Side-chain edits in a minibinder against a bacterial MoaD/ThiS family protein

Target, a bacterial MoaD/ThiS family protein: MAKADLKENAAQASEISVKVRFMGDLRAIVKKRDLEMTLPTGSTVGDLLTFLCDSFGDPFTSWVFSQPGKLHHYILIFLNGRNVKDVGGLGARLGDSEVEIIMLPMFEGG

Starting binder, 93 residues: SEDERILKSFENLLFGKLPPGSLSEKLDRVFTKVLKEHDDLSDKAFRKVLRMYAVMMRVAARYKKEGYDLSDEKVIRRILEEIFEKAKEIIKQ

Modelled complex:
Amino acid sequence: MAKADLKENAAQASEISVKVRFMGDLRAIVKKRDLEMTLPTGSTVGDLLTFLCDSFGDPFTSWVFSQPGKLHHYILIFLNGRNVKDVGGLGARLGDSEVEIIMLPMFEGG
Amino acid sequence: SEDERILKSFENLLFGKLPPGSLSEKLDRVFTKVLKEHDDLSDKAFRKVLRMYAVMMRVAARYKKEGYDLSDEKVIRRILEEIFEKAKEIIKQ
């Protein structure tokens, strides 16, 4: 099975554990507060977002990405408490991690 | 109340010992710690915390655009004070 082959190809830990927390209006879009998953070792934030887009479809994709590979400015991603822009952007490697994906309330300009 | 707890937590973090790094990184840490300390907020309170974060970024960005030195301790203090005054306004809404 392809998943078993991938696990055997990683000399150390073959999978990482990722806990994703959805925050802001994004919760209403995905209808979940959080999600736990495993990804192959070496996976990036971009890989996580691709998986989520495949899982949740166009409403999620359209609200998160302004165009392929570029986030809307109202989307924040924190990796283990650090803004992902400070640790490699979408190319940041995940490791065993907690990821917050946050949709800022830009429509409430107050 | 929930709002009072949020505001007090925010105050304590803004005016406590901030972690090293740029002002932007310091403010990010304040925001994530508030979320961690208050991990089960009502939807209304949670939106207020997100608005506070947006305000933090806007105030810091405005000072930078106006040419202030964001490494100057007096400038940082002014920014934090303005952020907190705006956070108080948000809580009242």
């Amino acid at each position: 099975m392809a998943k078993a082959d991938l696990k055997e190809n990683a000399a150390q830990a073959s999978e990482i554990s990722v806990k994703v927390r959805f925050m802001g209006d994004l919760r209403a879009i995905v209808k979940k507060r959080d999600l736990e998953m495993t990804l192959p070792t070496g996976s990036t934030v971009g890989d996580l977002l691709t998986f989520l887009c495949d899982s949740f479809g166009d409403p999620f994709t359209s609200w998160v990405f302004s165009q392929p590979g570029k986030l809307h400015h109202y989307i924040l991603i924190f990796l283990n408490g650090r803004n992902v822009k400070d640790v490699g952007g979408l190319g940041a490697r995940l490791g065993d991690s907690e990821v917050e994906i946050i949709m800022l309330p830009m429509f409430e300009g107050g | 109340s929930e709002d009072e707890r949020i505001l007090k937590s925010f105050e304590n973090l803004l005016f406590g010992k901030l972690p090293p790094g740029s002002l932007s990184e310091k403010l990010d840490r304040v925001f994530t710690k508030v979320l961690k300390e208050h991990d089960d907020l009502s939807d209304k309170a949670f939106r207020k915390v997100l608005r506070m974060y947006a305000v933090m970024m806007r105030v810091a960005a405005r000072y930078k655009k106006e040419g202030y030195d964001l490494s100057d301790e007096k400038v940082i203090r002014r920014i934090l004070e303005e952020i907190f005054e705006k956070a108080k306004e948000i809580i009242k809404q």

All structures and binding changes described here are computational predictions, not experimental observations.

The site centers on a hydrophobic patch formed by target strand residues M23, L76, F78, I102, L104 and P105. Target loops border it with the polar residues D25, R33, R82 and N83, and target D86 lies on a nearby helix. The binder covers this surface with helices 2 and 3 and the loop between them. Below, residues belong to the binder unless assigned to the target. Each mutant is made from the running best, initially the starting binder, and compared with it.

(1) The F46V/R47K/Y53I mutant is predicted to bind the target worse. Before these helix 3 edits, F46 rests on target M23 and G24, R47 forms a salt bridge with target D25, and Y53 covers target L76, F78 and L104. The mutant cannot be placed reliably on the target. Replacing both rings with smaller, branched side chains plausibly leaves hydrophobic surface uncovered, although the effects of the three edits cannot be separated.

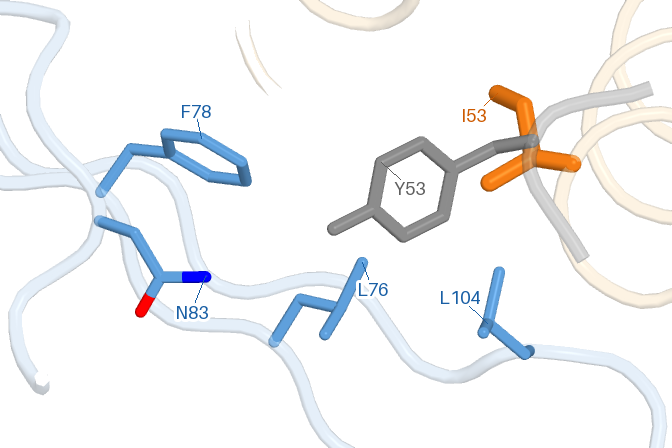
Y53I beside target L76, F78, N83 and L104, with the old side chain in gray, the new one in orange and target residues in blue. Throughout, dashed lines are the polar contacts of just the one model drawn; only those that persist from model to model count as bonds in the text.

(2) Following D28L/T32I, the target is expected to be bound less well than by the running best. On helix 2, D28 lies against target F78 and hydrogen-bonds to target N83, while T32 touches target F78 and G81. The mutant's binding geometry is uncertain. Added hydrophobicity might seem suited to an aromatic neighbor, but leucine cannot make that side-chain hydrogen bond, and isoleucine may crowd the target loop.

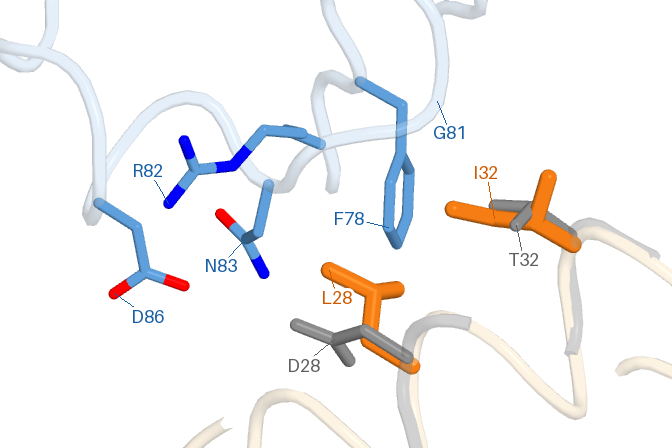
D28L/T32I superimposed on the earlier pose, near target F78, G81 and N83.

(3) D28N/R51Y leaves the design a weaker binder in the prediction. Asparagine removes the negative charge that D28 holds near target D86, while R51, on helix 3, has no persistent target contact beforehand. No dependable complex emerges. Any relief of repulsion is apparently insufficient, and either edit could be responsible for the loss.

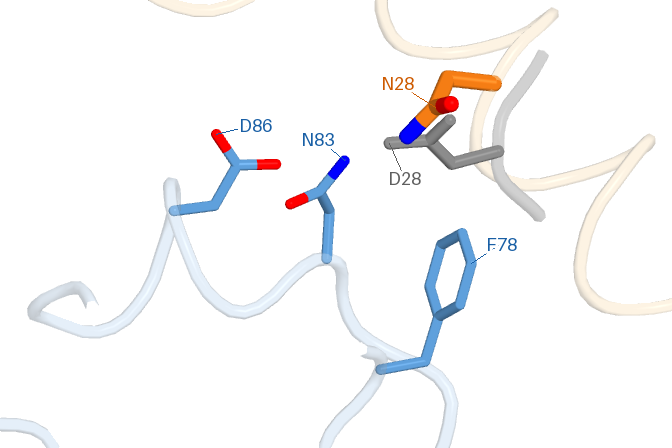
D28N with target F78, N83 and D86.

(4) Taken as a set, E25K/R29D/L50K appears to disfavor modelled binding. On helix 2, E25 pairs with target R82, and R29 sits against that same arginine despite their like charges. On helix 3, L50 contacts target I102 and P105. The new contacts are unresolved, but the charge reversals probably exchange one repulsion for another, and K50 would bring a charge onto nonpolar surface.

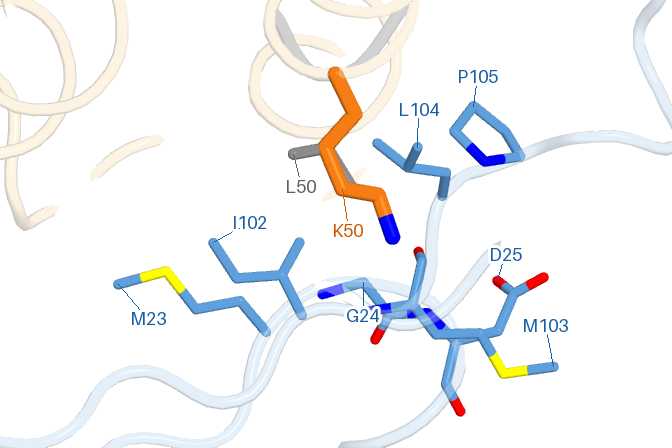
L50K overlaid on the earlier pose, with target M23, I102, L104 and P105 among the residues shown.

(5) Versus the running best, the R29Q/F31N mutant is probably the weaker binder, as computed. Glutamine removes a positive charge beside target R82, while asparagine replaces the helix 2 ring that meets target F78 and I102. The mutant has no well-defined orientation on the target. Loss of that hydrophobic packing is a likely cause, though F31N is not tested alone.

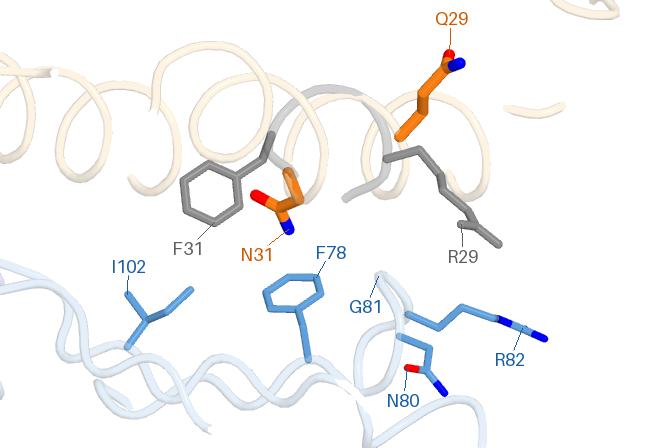
R29Q/F31N placed on the earlier pose, beside target F78, R82 and I102.

(6) The F31R/F46A/R51M mutant is predicted to bind the target less well. It gives up the F31 ring against target F78 and I102 and the F46 ring against target M23 and G24; R51 has no lasting contact to lose. The modelled complex is unreliable. Arginine is costly to bury and alanine covers little surface, so both may be poor matches for this patch.

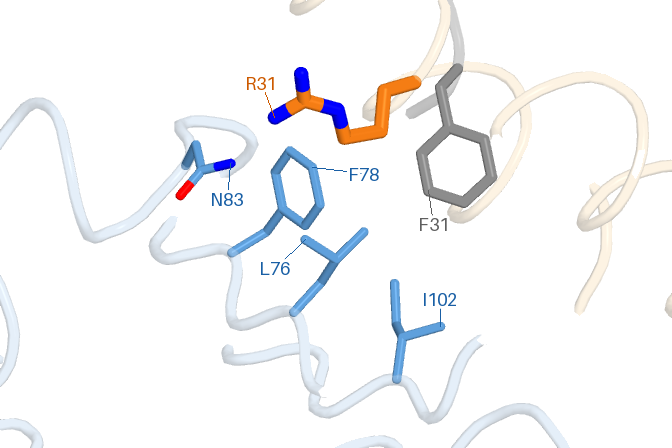
F31R superimposed on the earlier pose, with target L76, F78, N83 and I102.

(7) Following S24K, the target is expected to be bound far better than by the running best. S24, on helix 2, only grazes target K85, whereas the longer lysine lies against target D86 and forms a salt bridge with it. D28 gains a hydrogen bond to the backbone of target N83, E25 is no longer close to target D86, and R47 loses its bridge to target D25. The lysine plausibly helps by complementing a target carboxylate that previously faced the acidic E25 and D28. This mutant becomes the running best.

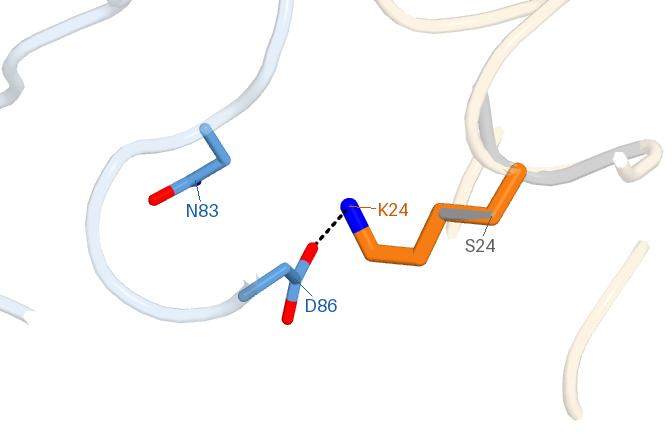
S24K with target N83 and D86, the old binder overlaid on the new pose.

(8) T32R/F46I leaves a binder of weaker predicted affinity. R32 retains contact with target F78 and G81 and adds a salt bridge to target E100, but I46 loses the packing on target M23 and G24 and merely brushes target R27. The binder shifts: D43 pairs with target R27, while E25 loses its bridge to target R82 and K24 its packing against target D86. The new ion pairs apparently do not repay these losses.

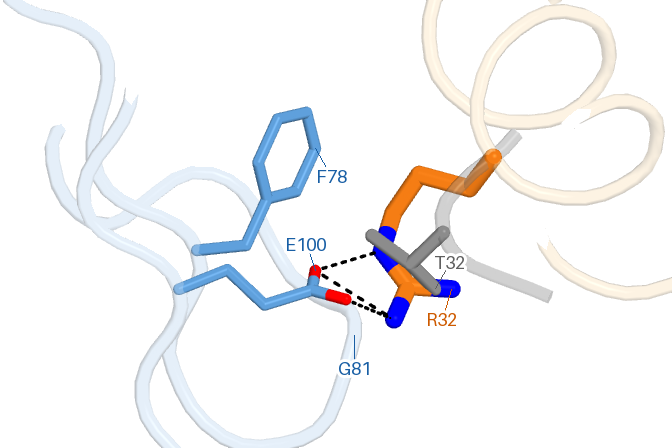
T32R with target F78, G81 and E100.

(9) Taken together, K24I/E25L/F31V appears to strongly disfavor computed binding. The aliphatic replacements cannot form the salt bridges from K24 to target D86 and from E25 to target R82, and valine has less reach than F31 toward target F78 and I102. No trustworthy pose results, perhaps because helix 2 loses both electrostatic and hydrophobic anchoring.

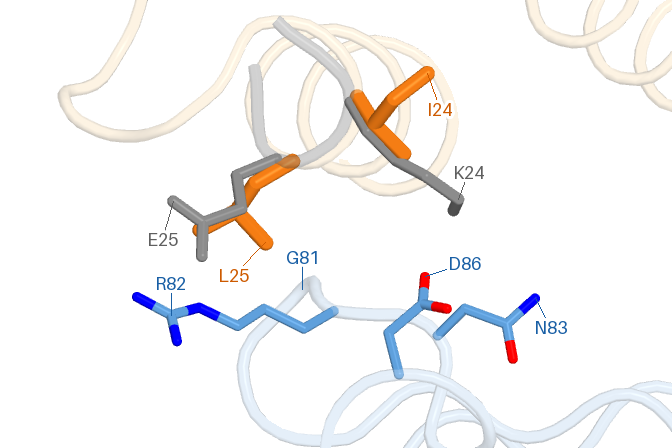
K24I/E25L overlaid on the earlier pose, near target R82, N83 and D86.

(10) Versus the running best, the R29Y/F46Y mutant is predicted to be much the weaker binder. R29 at this stage hydrogen-bonds to the backbone of target N80 and touches target G81, while F46 lies on target M23 and G24. Neither tyrosine can be located with confidence. A rigid ring may fail to reproduce the arginine's backbone contact, and a hydroxyl at 46 may fit poorly in a close nonpolar contact.

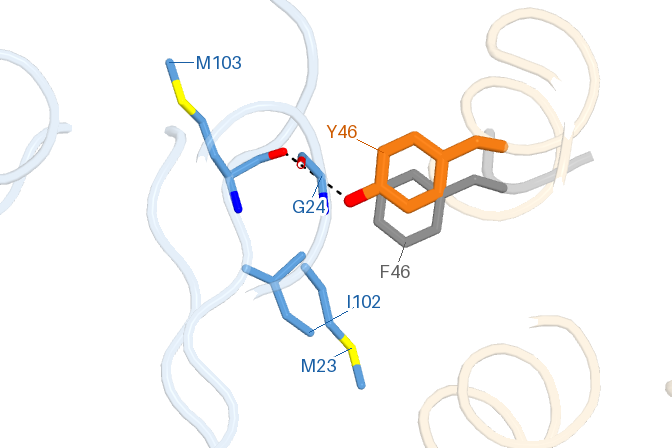
F46Y with target M23, G24, I102 and M103.

(11) The R58K/I79V mutant binds the target better in the prediction. Neither position 58, on helix 3, nor position 79, on helix 4, makes a sustained target contact before or after these conservative edits. Elsewhere, loop residue D39 gains a salt bridge to target R27. An indirect adjustment of the helices is possible, but contacts at the edited positions do not explain the gain. Both edits are carried forward.

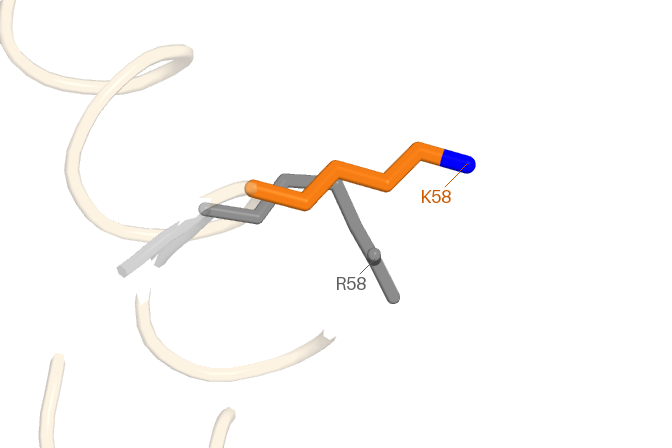
R58K, with no target residue near enough to be shown.

(12) Following R47F, the target is expected to be bound far worse than by the running best. R47, on helix 3, now contacts target P105; phenylalanine keeps that contact and also reaches target E108. The contacts alone do not account for so large a loss. One possibility is that a flexible cation suits the surroundings of this target glutamate better than a nonpolar ring does.

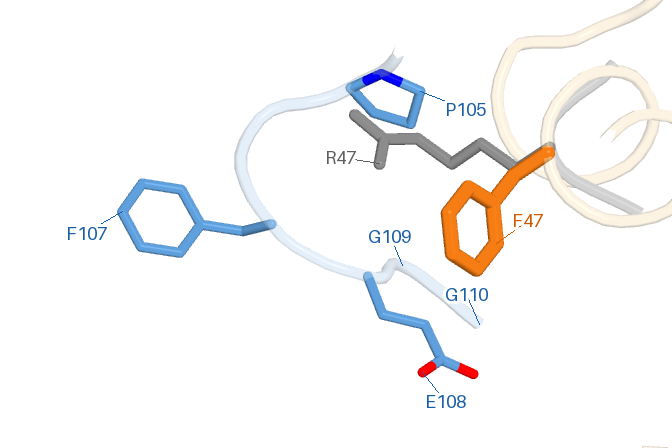
R47F beside target P105, F107 and E108.

(13) K24H/K36H/F46L leaves the design a weaker binder, as modelled. On helix 2, H24 replaces the salt bridge to target D86 with a hydrogen bond, and H36 exchanges a bridge to target E98 for a hydrogen bond to target E100. L46 only skims target G24 and R27, losing the ring's contact with target M23. R47 regains its bridge to target D25, but mostly neutral histidines and looser packing at 46 probably outweigh this.

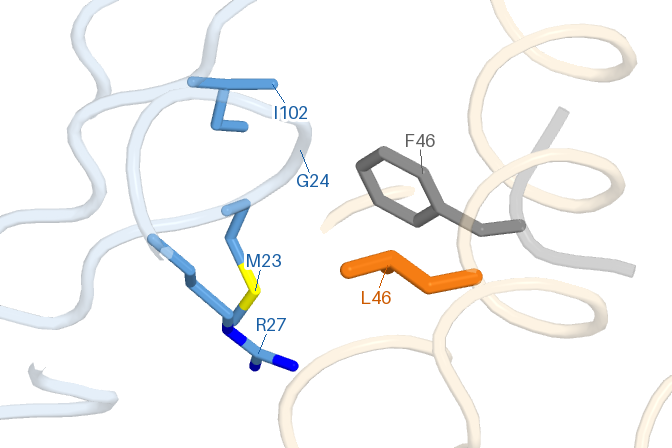
F46L with target M23, G24, R27 and I102.

(14) Taken as a pair, D28S/T32E appears to strongly disfavor predicted binding. D28 lies against target F78 and R82 and hydrogen-bonds to the backbone of target N83, while T32 meets target F78 and G81. The mutant finds no convincing placement. Serine may be too short to preserve the aspartate's contacts, and glutamate would put a negative charge beside the hydrophobic patch and near target E100.

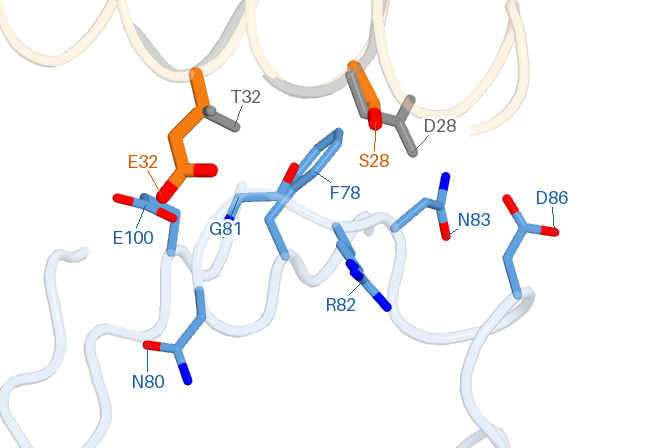
D28S/T32E placed on the earlier pose, with target F78, G81, N83 and E100.

(15) Versus the running best, the H38N/A54K/K64E mutant is predicted to be by far the stronger binder. A54, on helix 3, has no stable target contact, whereas K54 lies along target E108 and forms a salt bridge with it. Loop position 38 and helix 3 position 64 remain without steady partners. Elsewhere, K36 switches from target E98 to target E100, T32 replaces F31 against target I102, and D39 loses its bridge to target R27. The K54 ion pair is the most direct explanation, although no mutant isolates it. All three edits enter the running best.

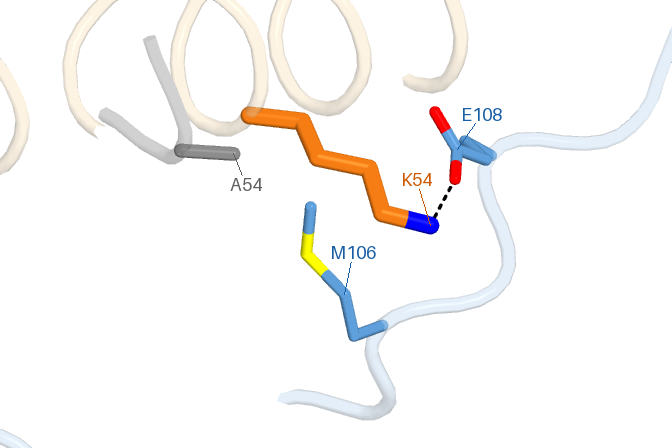
A54K with target M106 and E108.

(16) The R29Q/Y53V mutant is computed to bind the target far worse. Beforehand, R29 hydrogen-bonds to the backbone of target N80 and rests on target G81 and R82, and Y53 spans target L76, F78 and M106. The mutant's interface is undetermined. Valine probably cannot fill the ring's space, consistent with the loss in mutant 1, but the shorter side chain at 29 may also contribute.

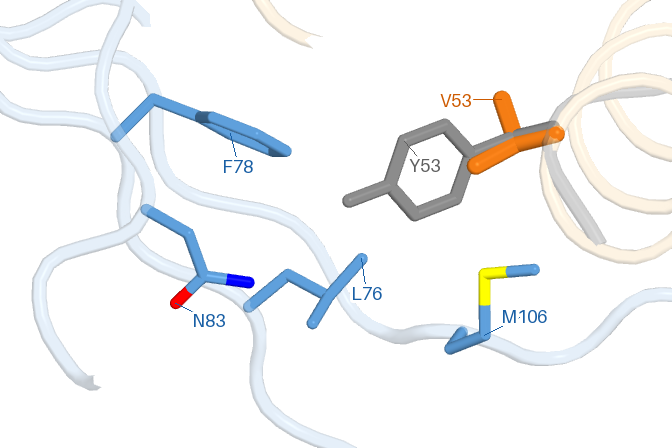
Y53V superimposed on the earlier pose, near target L76, F78 and M106.

(17) Following L35Y/Y53F/K54I, the target is expected to be bound much less well than by the running best. Tyrosine enlarges the helix 2 side chain that touches target M23, phenylalanine removes the hydroxyl from the ring over target L76, F78 and M106, and isoleucine cannot keep the salt bridge to target E108. With no reliable structure for the complex, the lost ion pair is a reasonable suspect, but the other edits cannot be excluded.

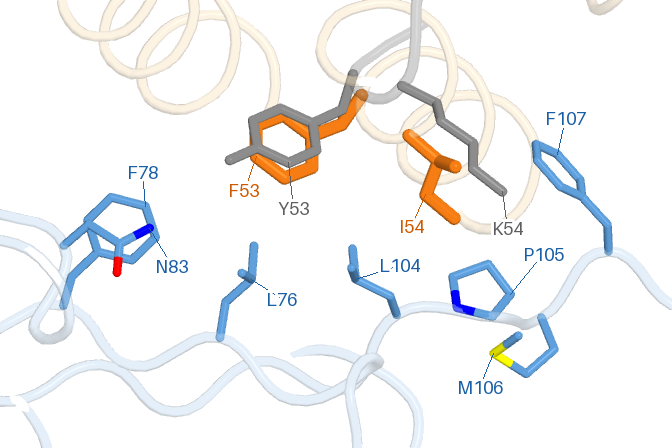
Y53F/K54I with target L76, F78, M106 and F107.

(18) T32G leaves the design a far weaker binder in the prediction. T32 fits against target F78, G81 and I102, whereas glycine scarcely reaches the first two. The binder shifts, and although D28 gains contact with target N83, E25 loses its salt bridge to target R82 and R29 leaves target G81. Threonine probably fills a space that sets the position of helix 2, and glycine may also destabilize the helix.

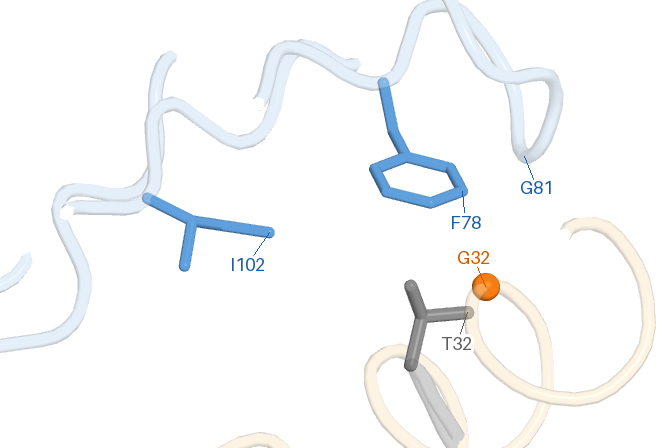
T32G with target F78, G81 and I102.

The best design overall is mutant 15, which carries S24K/H38N/A54K/R58K/K64E/I79V. It is predicted to bind far better than the starting binder, and its interface is modelled with confidence.

Final sequence: SEDERILKSFENLLFGKLPPGSLKEKLDRVFTKVLKENDDLSDKAFRKVLRMYKVMMKVAARYEKEGYDLSDEKVIRRVLEEIFEKAKEIIKQ

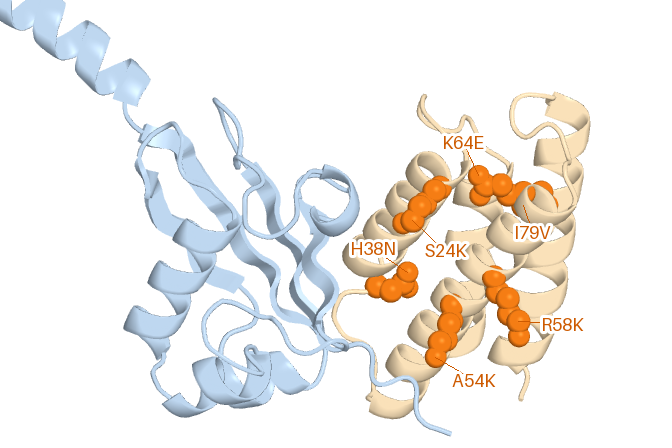
The final complex, with the target in pale blue, the binder in pale orange and side chains that differ from the start as orange spheres.

The predictions favor a binder with a closely fitted, largely hydrophobic center: F31 on target F78, L35 and F46 on target M23, L50 along target M106 to E108, and Y53 across target L76, F78 and M106. Position 32 appears to need a compact, uncharged side chain such as threonine. Around this center they favor complementary charges, most clearly K24 opposite target D86, together with K54 opposite target E108, K36 opposite target E100, E25 opposite target R82 and D39 opposite target R33. D28 and R29 are best retained beside target F78 and the adjoining loop, as are R47 and R51 beside target E108.

The predictions most clearly disfavor glycine at 32 and phenylalanine at 47, each tested alone. Combined edits, which give less certain evidence, also argue against replacing the rings at 31, 46 and 53, placing charges on the hydrophobic patch, or exchanging the peripheral salt bridges for neutral side chains.